# Nanobody substitutions against Campylobacter ThiS

The target is the thiamine biosynthesis protein ThiS from Campylobacter: MVEIKVNGEILHFNISLSVSELLEFKNFKTERIAVELDGKILKKSFWNSTKITNGQIYEIVELVGGG

The starting nanobody, numbered sequentially along its chain, is: EVQLQASGGGLVQAGGSLRLSCAASGRIFDRDIMAWFRQAPGKEREFVTAIYWRVDIWSYTDSVKGRFTISRDNAKNTVYLEMNSLKPEDTAVYYCATGRNPWYTFFRDEDSYEYWGQGTQVTVSS

Predicted complex (target, then binder):
């Protein structure tokens, strides 16, 4: 079982997820966000290849856009 | 549209257990979530726990972690909340809700949920 934080919310799951899959399942608009993993920017080119593992802390922020 | 029916509430002594059920009818989408919220008298409604209908991703609020277990039976379109080690502060009307996060992904955000059940009363005596 995997436990992580995403924007302060604790998530649990027992399936294998990449960062890209988590973002899609949580309905993030990937062209409008930046992802920080454990205090460090995770470049978009790594999202498909980065597997989510227990204890990771993600901060996902919306990039500035017009309203 | 979705209709939700919550049941299973009642009066129990502190330390006891209850199992709540929330049966859904209507259309459920792949990214829909089901959640339990509760509202104690004189307080705002608060998030308890949630799970996705189609994938094993879930969350609990800290005060119930380790005591409450959310589960689902997709054949019956039903979500369950097993409540163990109940405390007087768990006394509340428990509401089930379902919906889809439109942009942000917080289970605890009531705006994520389009449909709400009528609630079922849980009373925990000391």
């Amino acid at each position: 079982m995997v436990e992580i934080k995403v924007n302060g919310e604790i998530l649990h799951f027992n399936i294998s997820l990449s960062v890209s899959e988590l973002l899609e399942f949580k309905n993030f608009k990937t062209e409008r966000i930046a992802v920080e993993l454990d205090g460090k920017i995770l470049k978009k080119s790594f999202w498909n290849s980065t597997k989510i593992t227990n204890g990771q802390i993600y901060e996902i922020v919306e990039l500035v856009g017009g309203g | 549209e979705v209709q939700l029916q919550a049941s299973g509430g009642g009066l129990v002594q502190a330390g006891g257990s209850l199992r709540l059920s929330c049966a859904a009818s209507g259309r459920i989408f792949d990214r829909d979530i089901m959640a339990w919220f509760r509202q104690a008298p004189g307080k705002e409604r608060e998030f308890v726990t949630a799970i996705y209908w189609r994938v094993d991703i879930w969350s609990y609020t800290d005060s119930v972690k380790g005591r409450f277990t959310i589960s689902r039976d997709n054949a019956k379109n039903t979500v369950y909340l097993e409540m163990n080690s109940l405390k007087p502060e768990d006394t509340a009307v428990y509401y089930c809700a379902t919906g889809r996060n439109p942009w942000y992904t917080f289970f605890r955000d009531e705006d994520s949920y389009e449909y709400w059940g009528q609630g079922t009363q849980v009373t925990v005596s000391s």

All structures and binding outcomes here are computational predictions, and none has been measured.

1. The first mutant changes the nanobody's phenylalanine 107 to glycine, in CDR3. Predicted affinity falls. Phe107 packs against target Glu9 and Leu11, and its backbone hydrogen-bonds to Glu9. Glycine removes the ring and loosens the chain, either of which could matter, but the mutant has no reliable pose to inspect.

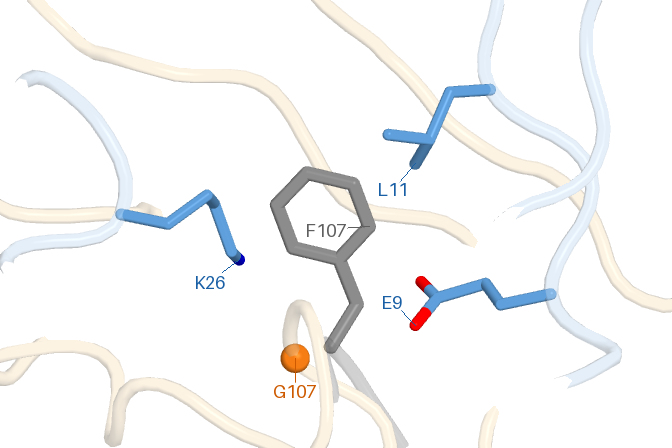
Phenylalanine 107 to glycine near target Glu9, Leu11 and Lys26, with the old side chain gray, the new one orange and the target blue. Dashes in these pictures mark polar contacts in a single prediction; the text follows the consensus of the predictions, so the two can differ.

2. This mutant combines isoleucine 57 to leucine and tryptophan 58 to lysine in CDR2 with tryptophan 103 to aspartate and phenylalanine 107 to histidine in CDR3. It is expected to be a much weaker binder. Originally, Ile57 meets target Phe13, Leu17 and Phe25, Trp58 covers Met1, His12 and Phe13, and Trp103 rests on Lys29. The new pose is uncertain. Losing so much hydrophobic surface may be the cause, but no single substitution can be blamed.

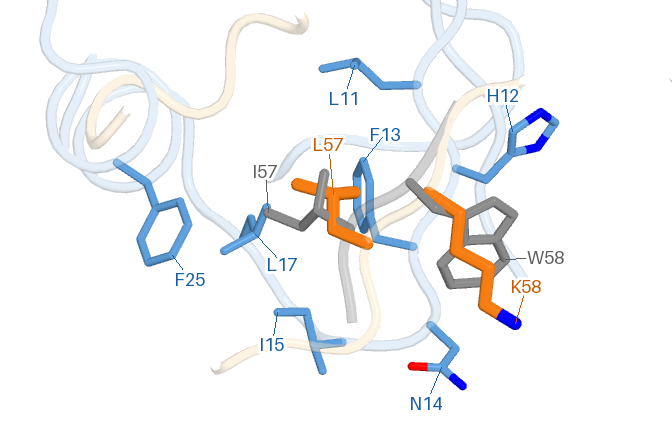
Isoleucine 57 to leucine and tryptophan 58 to lysine, overlaid on the earlier pose near target His12, Phe13 and Phe25.

3. Tyrosine 52 to aspartate and tryptophan 58 to tyrosine, both in CDR2, lower predicted affinity. Tyr52 lies against target Phe25, a poor neighbour for a charge, and a smaller ring at 58 may cover less of the target. With no dependable pose, both explanations remain tentative.

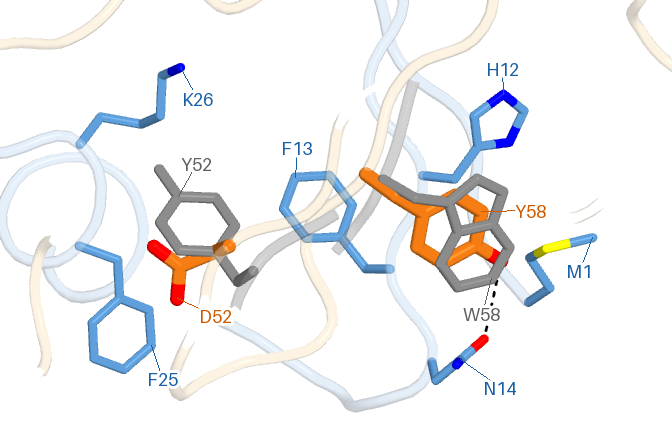
Tyrosine 52 to aspartate and tryptophan 58 to tyrosine near target His12, Phe13 and Phe25.

4. With arginine 31 to threonine in CDR1 and isoleucine 57 to arginine, predicted affinity falls steeply. Arg31 packs against target Glu24, which threonine may not reach. Arginine at 57 would bring charge into a hydrophobic patch, a plausible penalty, although this mutant cannot be placed reliably.

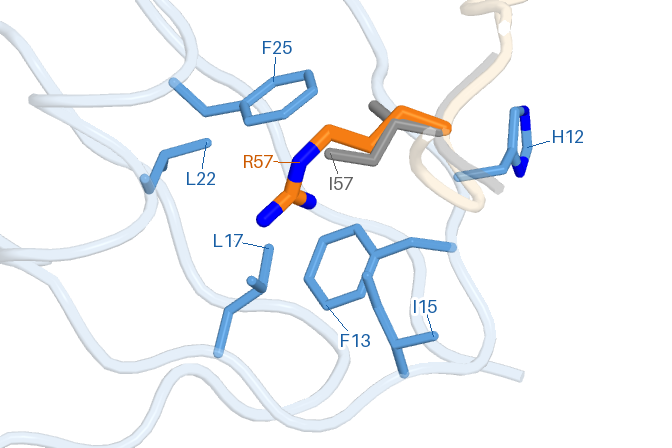
Isoleucine 57 to arginine, overlaid on the earlier pose near target Phe13, Leu17 and Phe25.

5. Next come arginine 31 to lysine, aspartate 56 to asparagine, phenylalanine 106 to leucine and arginine 108 to histidine. Predicted affinity is essentially unchanged. Lys31 still meets target Glu24, His108 keeps the backbone bond to Glu9, and Asn56 gains a hydrogen bond to Asn14. Leu106 retains target Glu9 but loses Asn7, and some packing elsewhere disappears. Gains and losses may cancel, and the starting design stays.

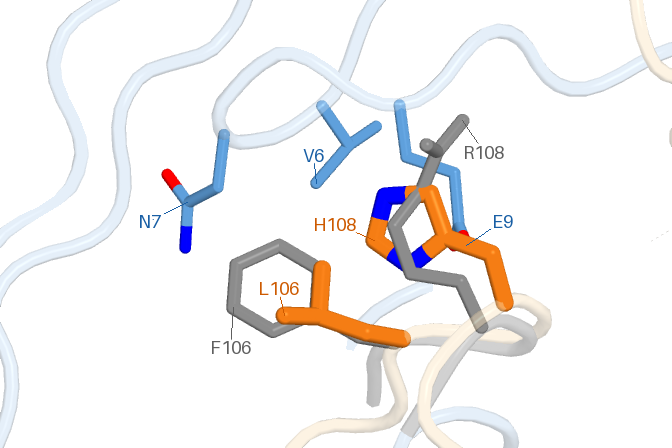
Phenylalanine 106 to leucine and arginine 108 to histidine near target Val6, Asn7 and Glu9.

6. Tyrosine 52 to valine, serine 59 to asparagine, tryptophan 103 to methionine and phenylalanine 107 to glutamine give a weaker predicted binder. The substitutions remove aromatic rings that meet target Phe25, Lys29 and Leu11, along with the serine hydroxyl that bonds to the backbone of Ile10. Lost packing is a reasonable guess, but the pose is too uncertain to say.

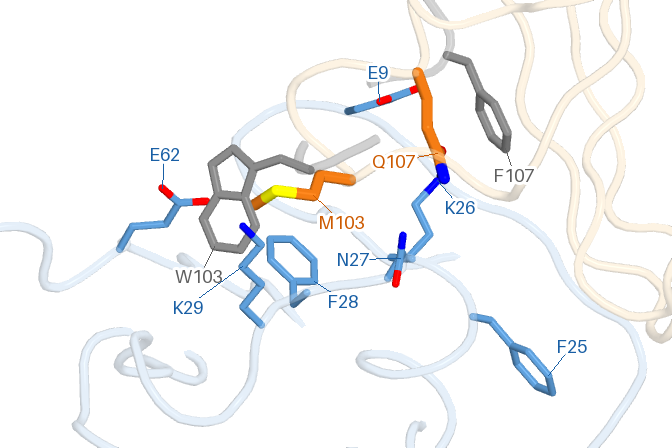
Tryptophan 103 to methionine and phenylalanine 107 to glutamine near target Glu9, Phe25 and Lys29.

7. Within CDR3, this mutant changes asparagine 101 to leucine, proline 102 to threonine, tyrosine 104 to glycine and threonine 105 to glycine. Predicted affinity rises. Tyr104 has no stable contact, whereas Gly104 forms backbone hydrogen bonds with target Lys26 and Asn27. Leu101 adds packing on Lys26, and Gly105 keeps its backbone bond there, although Thr102 loses the bond to Asn27. The glycines may let the loop settle closer to the target. The whole set is carried forward as the best design so far.

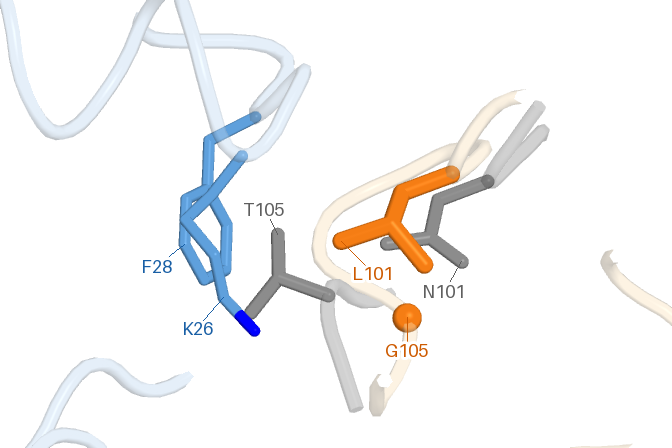
Asparagine 101 to leucine and threonine 105 to glycine near target Lys26 and Phe28.

8. The substitutions are now tryptophan 58 to alanine, arginine 100 to histidine, threonine 102 to arginine and phenylalanine 107 to tyrosine. A much weaker binder is expected. Arg100 and Thr102 only graze target Asn27, while Trp58 spans Met1 and His12 through Asn14. Removing that broad ring is the likeliest cause, though it is not isolated and no trustworthy pose emerges.

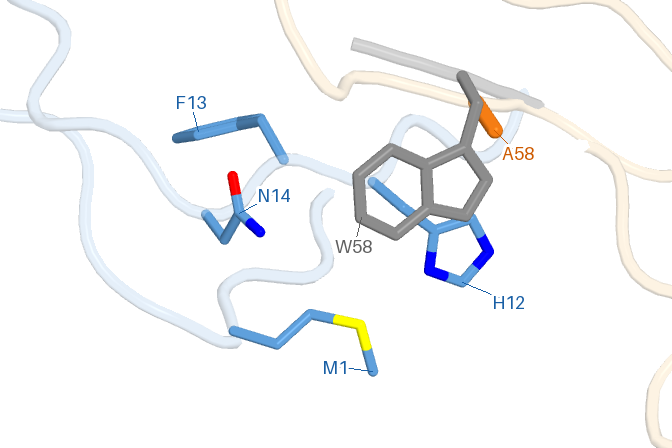
Tryptophan 58 to alanine, overlaid on the earlier pose near target Met1, His12, Phe13 and Asn14.

9. Leucine 101 to methionine with glycine 104 to alanine leaves predicted affinity about level. Met101 reproduces leucine's contacts with target Lys26 and Asn27. Ala104 loses glycine's backbone bonds, while Ile57 gains packing on target Ile15, perhaps in compensation. Neither substitution is kept.

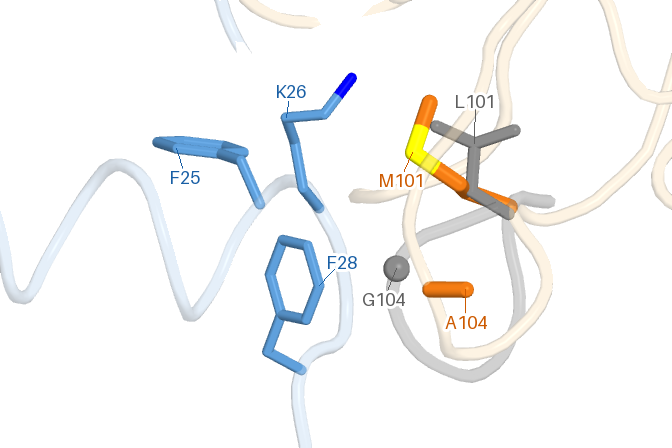
Leucine 101 to methionine and glycine 104 to alanine near target Phe25, Lys26 and Phe28.

10. In CDR2, valine 55 to leucine and aspartate 56 to glycine yield a stronger predicted binder. Leu55 keeps target Ile15 and trades Phe25 for Leu17, while Gly56 gives up packing on Asn14. Nearby, the nanobody's Arg54 gains a salt bridge to target Glu24, and its Leu101 and Phe107 reach Phe25, though Leu101 lets go of Lys26 and Asn27. A longer hydrophobic side chain beside a flexible glycine may reseat the loop. This becomes the best design so far.

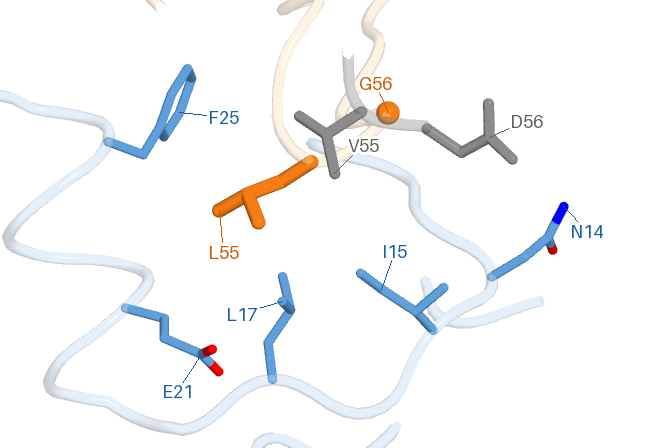
Valine 55 to leucine and aspartate 56 to glycine near target Asn14, Ile15, Leu17 and Phe25.

11. Predicted affinity drops sharply with arginine 54 to asparagine and isoleucine 57 to methionine. Neutral Asn54 loses the salt bridge to target Glu24. Met57 holds target Phe13 and Phe25 but not Leu11 or Leu17, so branched isoleucine may fill this patch better. A new backbone bond from Gly56 to target Asn14 evidently does not compensate.

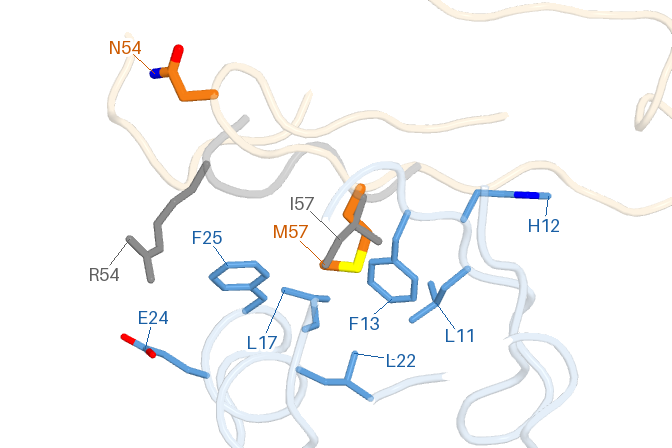
Arginine 54 to asparagine and isoleucine 57 to methionine near target Leu11, Phe13, Leu17, Glu24 and Phe25.

12. Tyrosine 52 to leucine and leucine 101 to isoleucine make a far weaker predicted binder. Both new residues still pack on target Phe25, and Ile101 adds Lys26, so their own contacts do not explain the result. The nanobody's Arg54 does lose its salt bridge to target Glu24, which suggests an indirect cost.

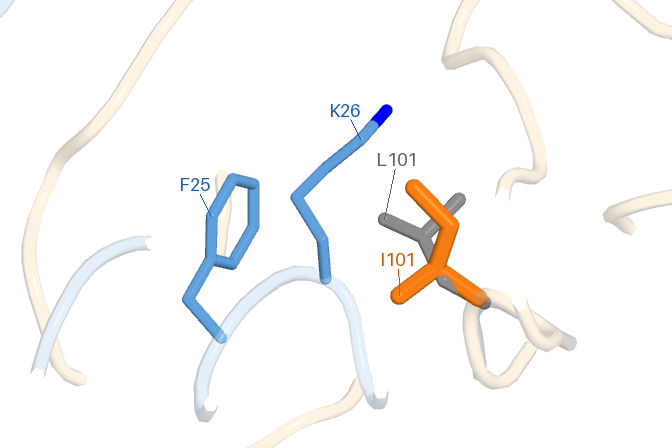
Leucine 101 to isoleucine near target Phe25 and Lys26.

13. This mutant carries glycine 56 to leucine, leucine 101 to valine, glycine 104 to glutamine and glycine 105 to proline. Predicted affinity falls a long way. Gly104 and Gly105 both bond to target Lys26 through their backbones. Replacing glycines restricts the shapes a loop can adopt, which may disrupt this fit, but no convincing pose is available to check.

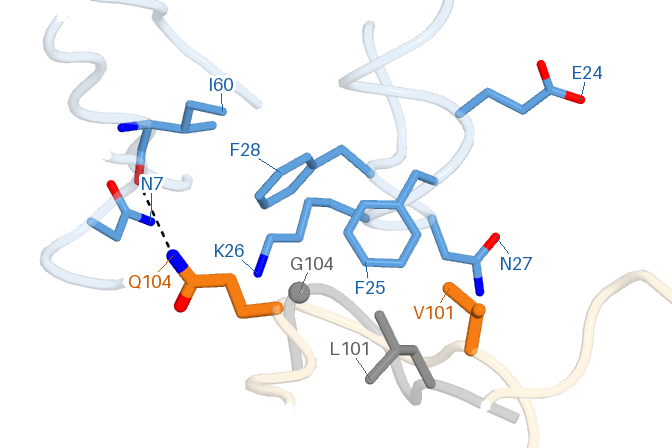
Leucine 101 to valine and glycine 104 to glutamine near target Phe25, Lys26, Asn27 and Phe28.

14. Tryptophan 103 to aspartate, on its own, raises predicted affinity. Trp103 packs on target Phe28, Lys29 and Glu62. Asp103 keeps Lys29 and adds hydrogen bonds to the backbones of Asn27 and Lys29, which apparently outweigh the lost ring and the like charge of nearby Glu62. The nanobody's Tyr52 also gains a hydrogen bond to target Glu24. This is now the best design so far. The same substitution appears in mutant 2, showing how a combination can mask a useful change.

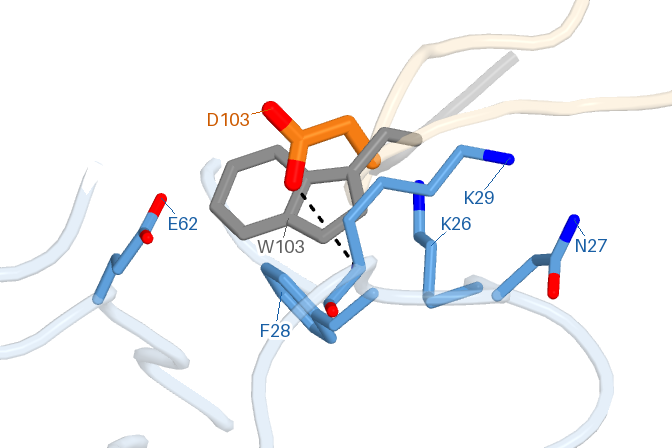
Tryptophan 103 to aspartate near target Asn27, Phe28, Lys29 and Glu62.

15. Arginine 54 to threonine is expected to weaken binding. Short, neutral Thr54 cannot replace the salt bridge to target Glu24, and Tyr52 loses its bond to that glutamate too. Although Asp103 gains a salt bridge to target Lys29, this single substitution supports a real role for Arg54 in the modelled interface.

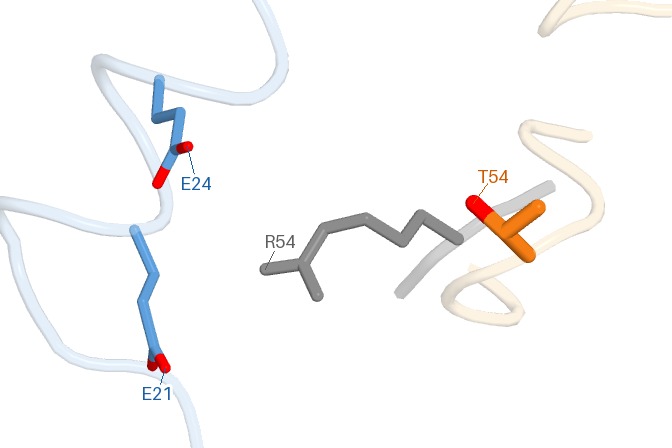
Arginine 54 to threonine near target Glu21 and Glu24.

16. After serine 59 to glycine, predicted affinity holds steady. The hydrogen bond to the backbone of target Ile10 disappears, so it probably contributes little, perhaps because water can substitute for it. Serine is retained.

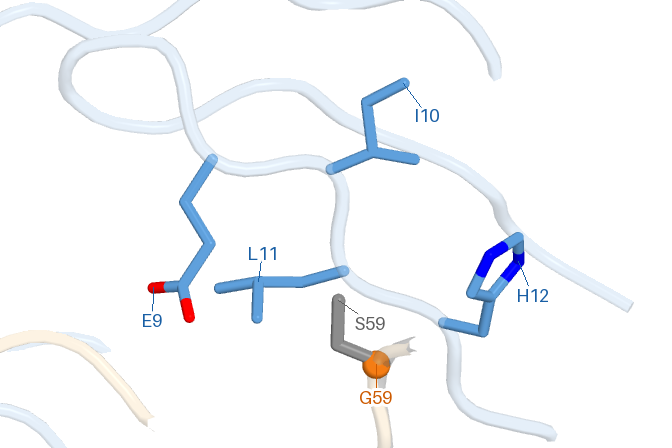
Serine 59 to glycine near target Ile10 and His12.

17. With glycine 104 to proline, a much weaker binder is predicted. Pro104 packs on target Phe28 but loses the backbone bond to Lys26. Proline is rigid and has no amide hydrogen to donate. The nanobody's Arg31 and Tyr52 also lose contacts with target Glu24, suggesting that the disturbance spreads.

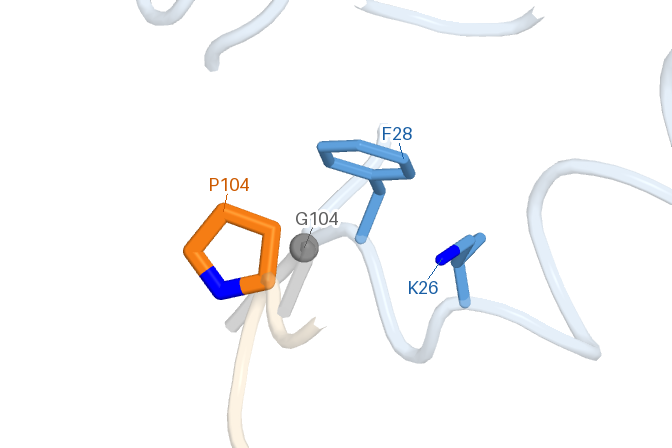
Glycine 104 to proline near target Lys26 and Phe28.

18. Glycine 104 to arginine lowers predicted affinity greatly. Arg104 forms a salt bridge with target Glu62, yet backbone bonds to Lys26 and Asn27 are lost, as is the bond from Tyr52 to Glu24. Since alanine was tolerated in mutant 9, bulk probably displaces the loop by more than a charge pair can repay.

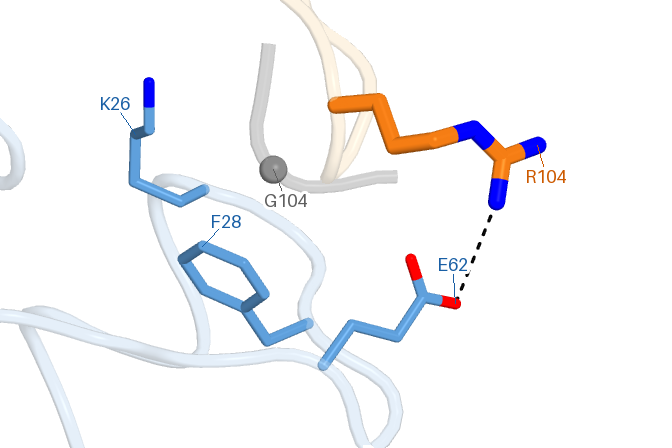
Glycine 104 to arginine near target Lys26, Phe28 and Glu62.

The best design overall is mutant 14, which retains the substitutions of mutants 7 and 10 and is predicted to bind far more strongly than the start: EVQLQASGGGLVQAGGSLRLSCAASGRIFDRDIMAWFRQAPGKEREFVTAIYWRLGIWSYTDSVKGRFTISRDNAKNTVYLEMNSLKPEDTAVYYCATGRLTDGGFFRDEDSYEYWGQGTQVTVSS

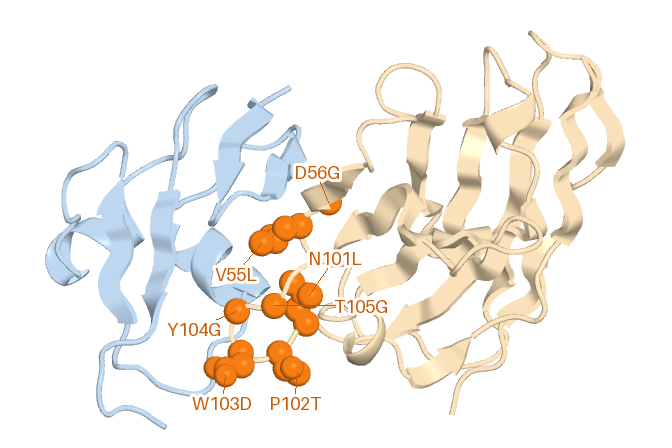
The final complex, with the target pale blue, the nanobody pale orange and the changed side chains as orange spheres.

The predictions favor hydrophobic cover for the target's Leu11, Phe13, Leu17 and Phe25, supplied by nanobody Leu55, Ile57, Leu101 and aromatic Phe107. Trp58 covers target His12 and Phe13, although its contribution is never tested alone. The target's helical Glu24 suits a long positive side chain at 54, supported by Arg31 and Tyr52. Along target Lys26 to Lys29, the predictions favor backbone hydrogen bonding, with a short polar aspartate at 103 and glycines at 104 and 105. They argue against bulk or proline at 104, a short neutral residue at 54 and stripping the ring from 107, and more tentatively against charge at 57 or replacing Tyr52 or Trp58.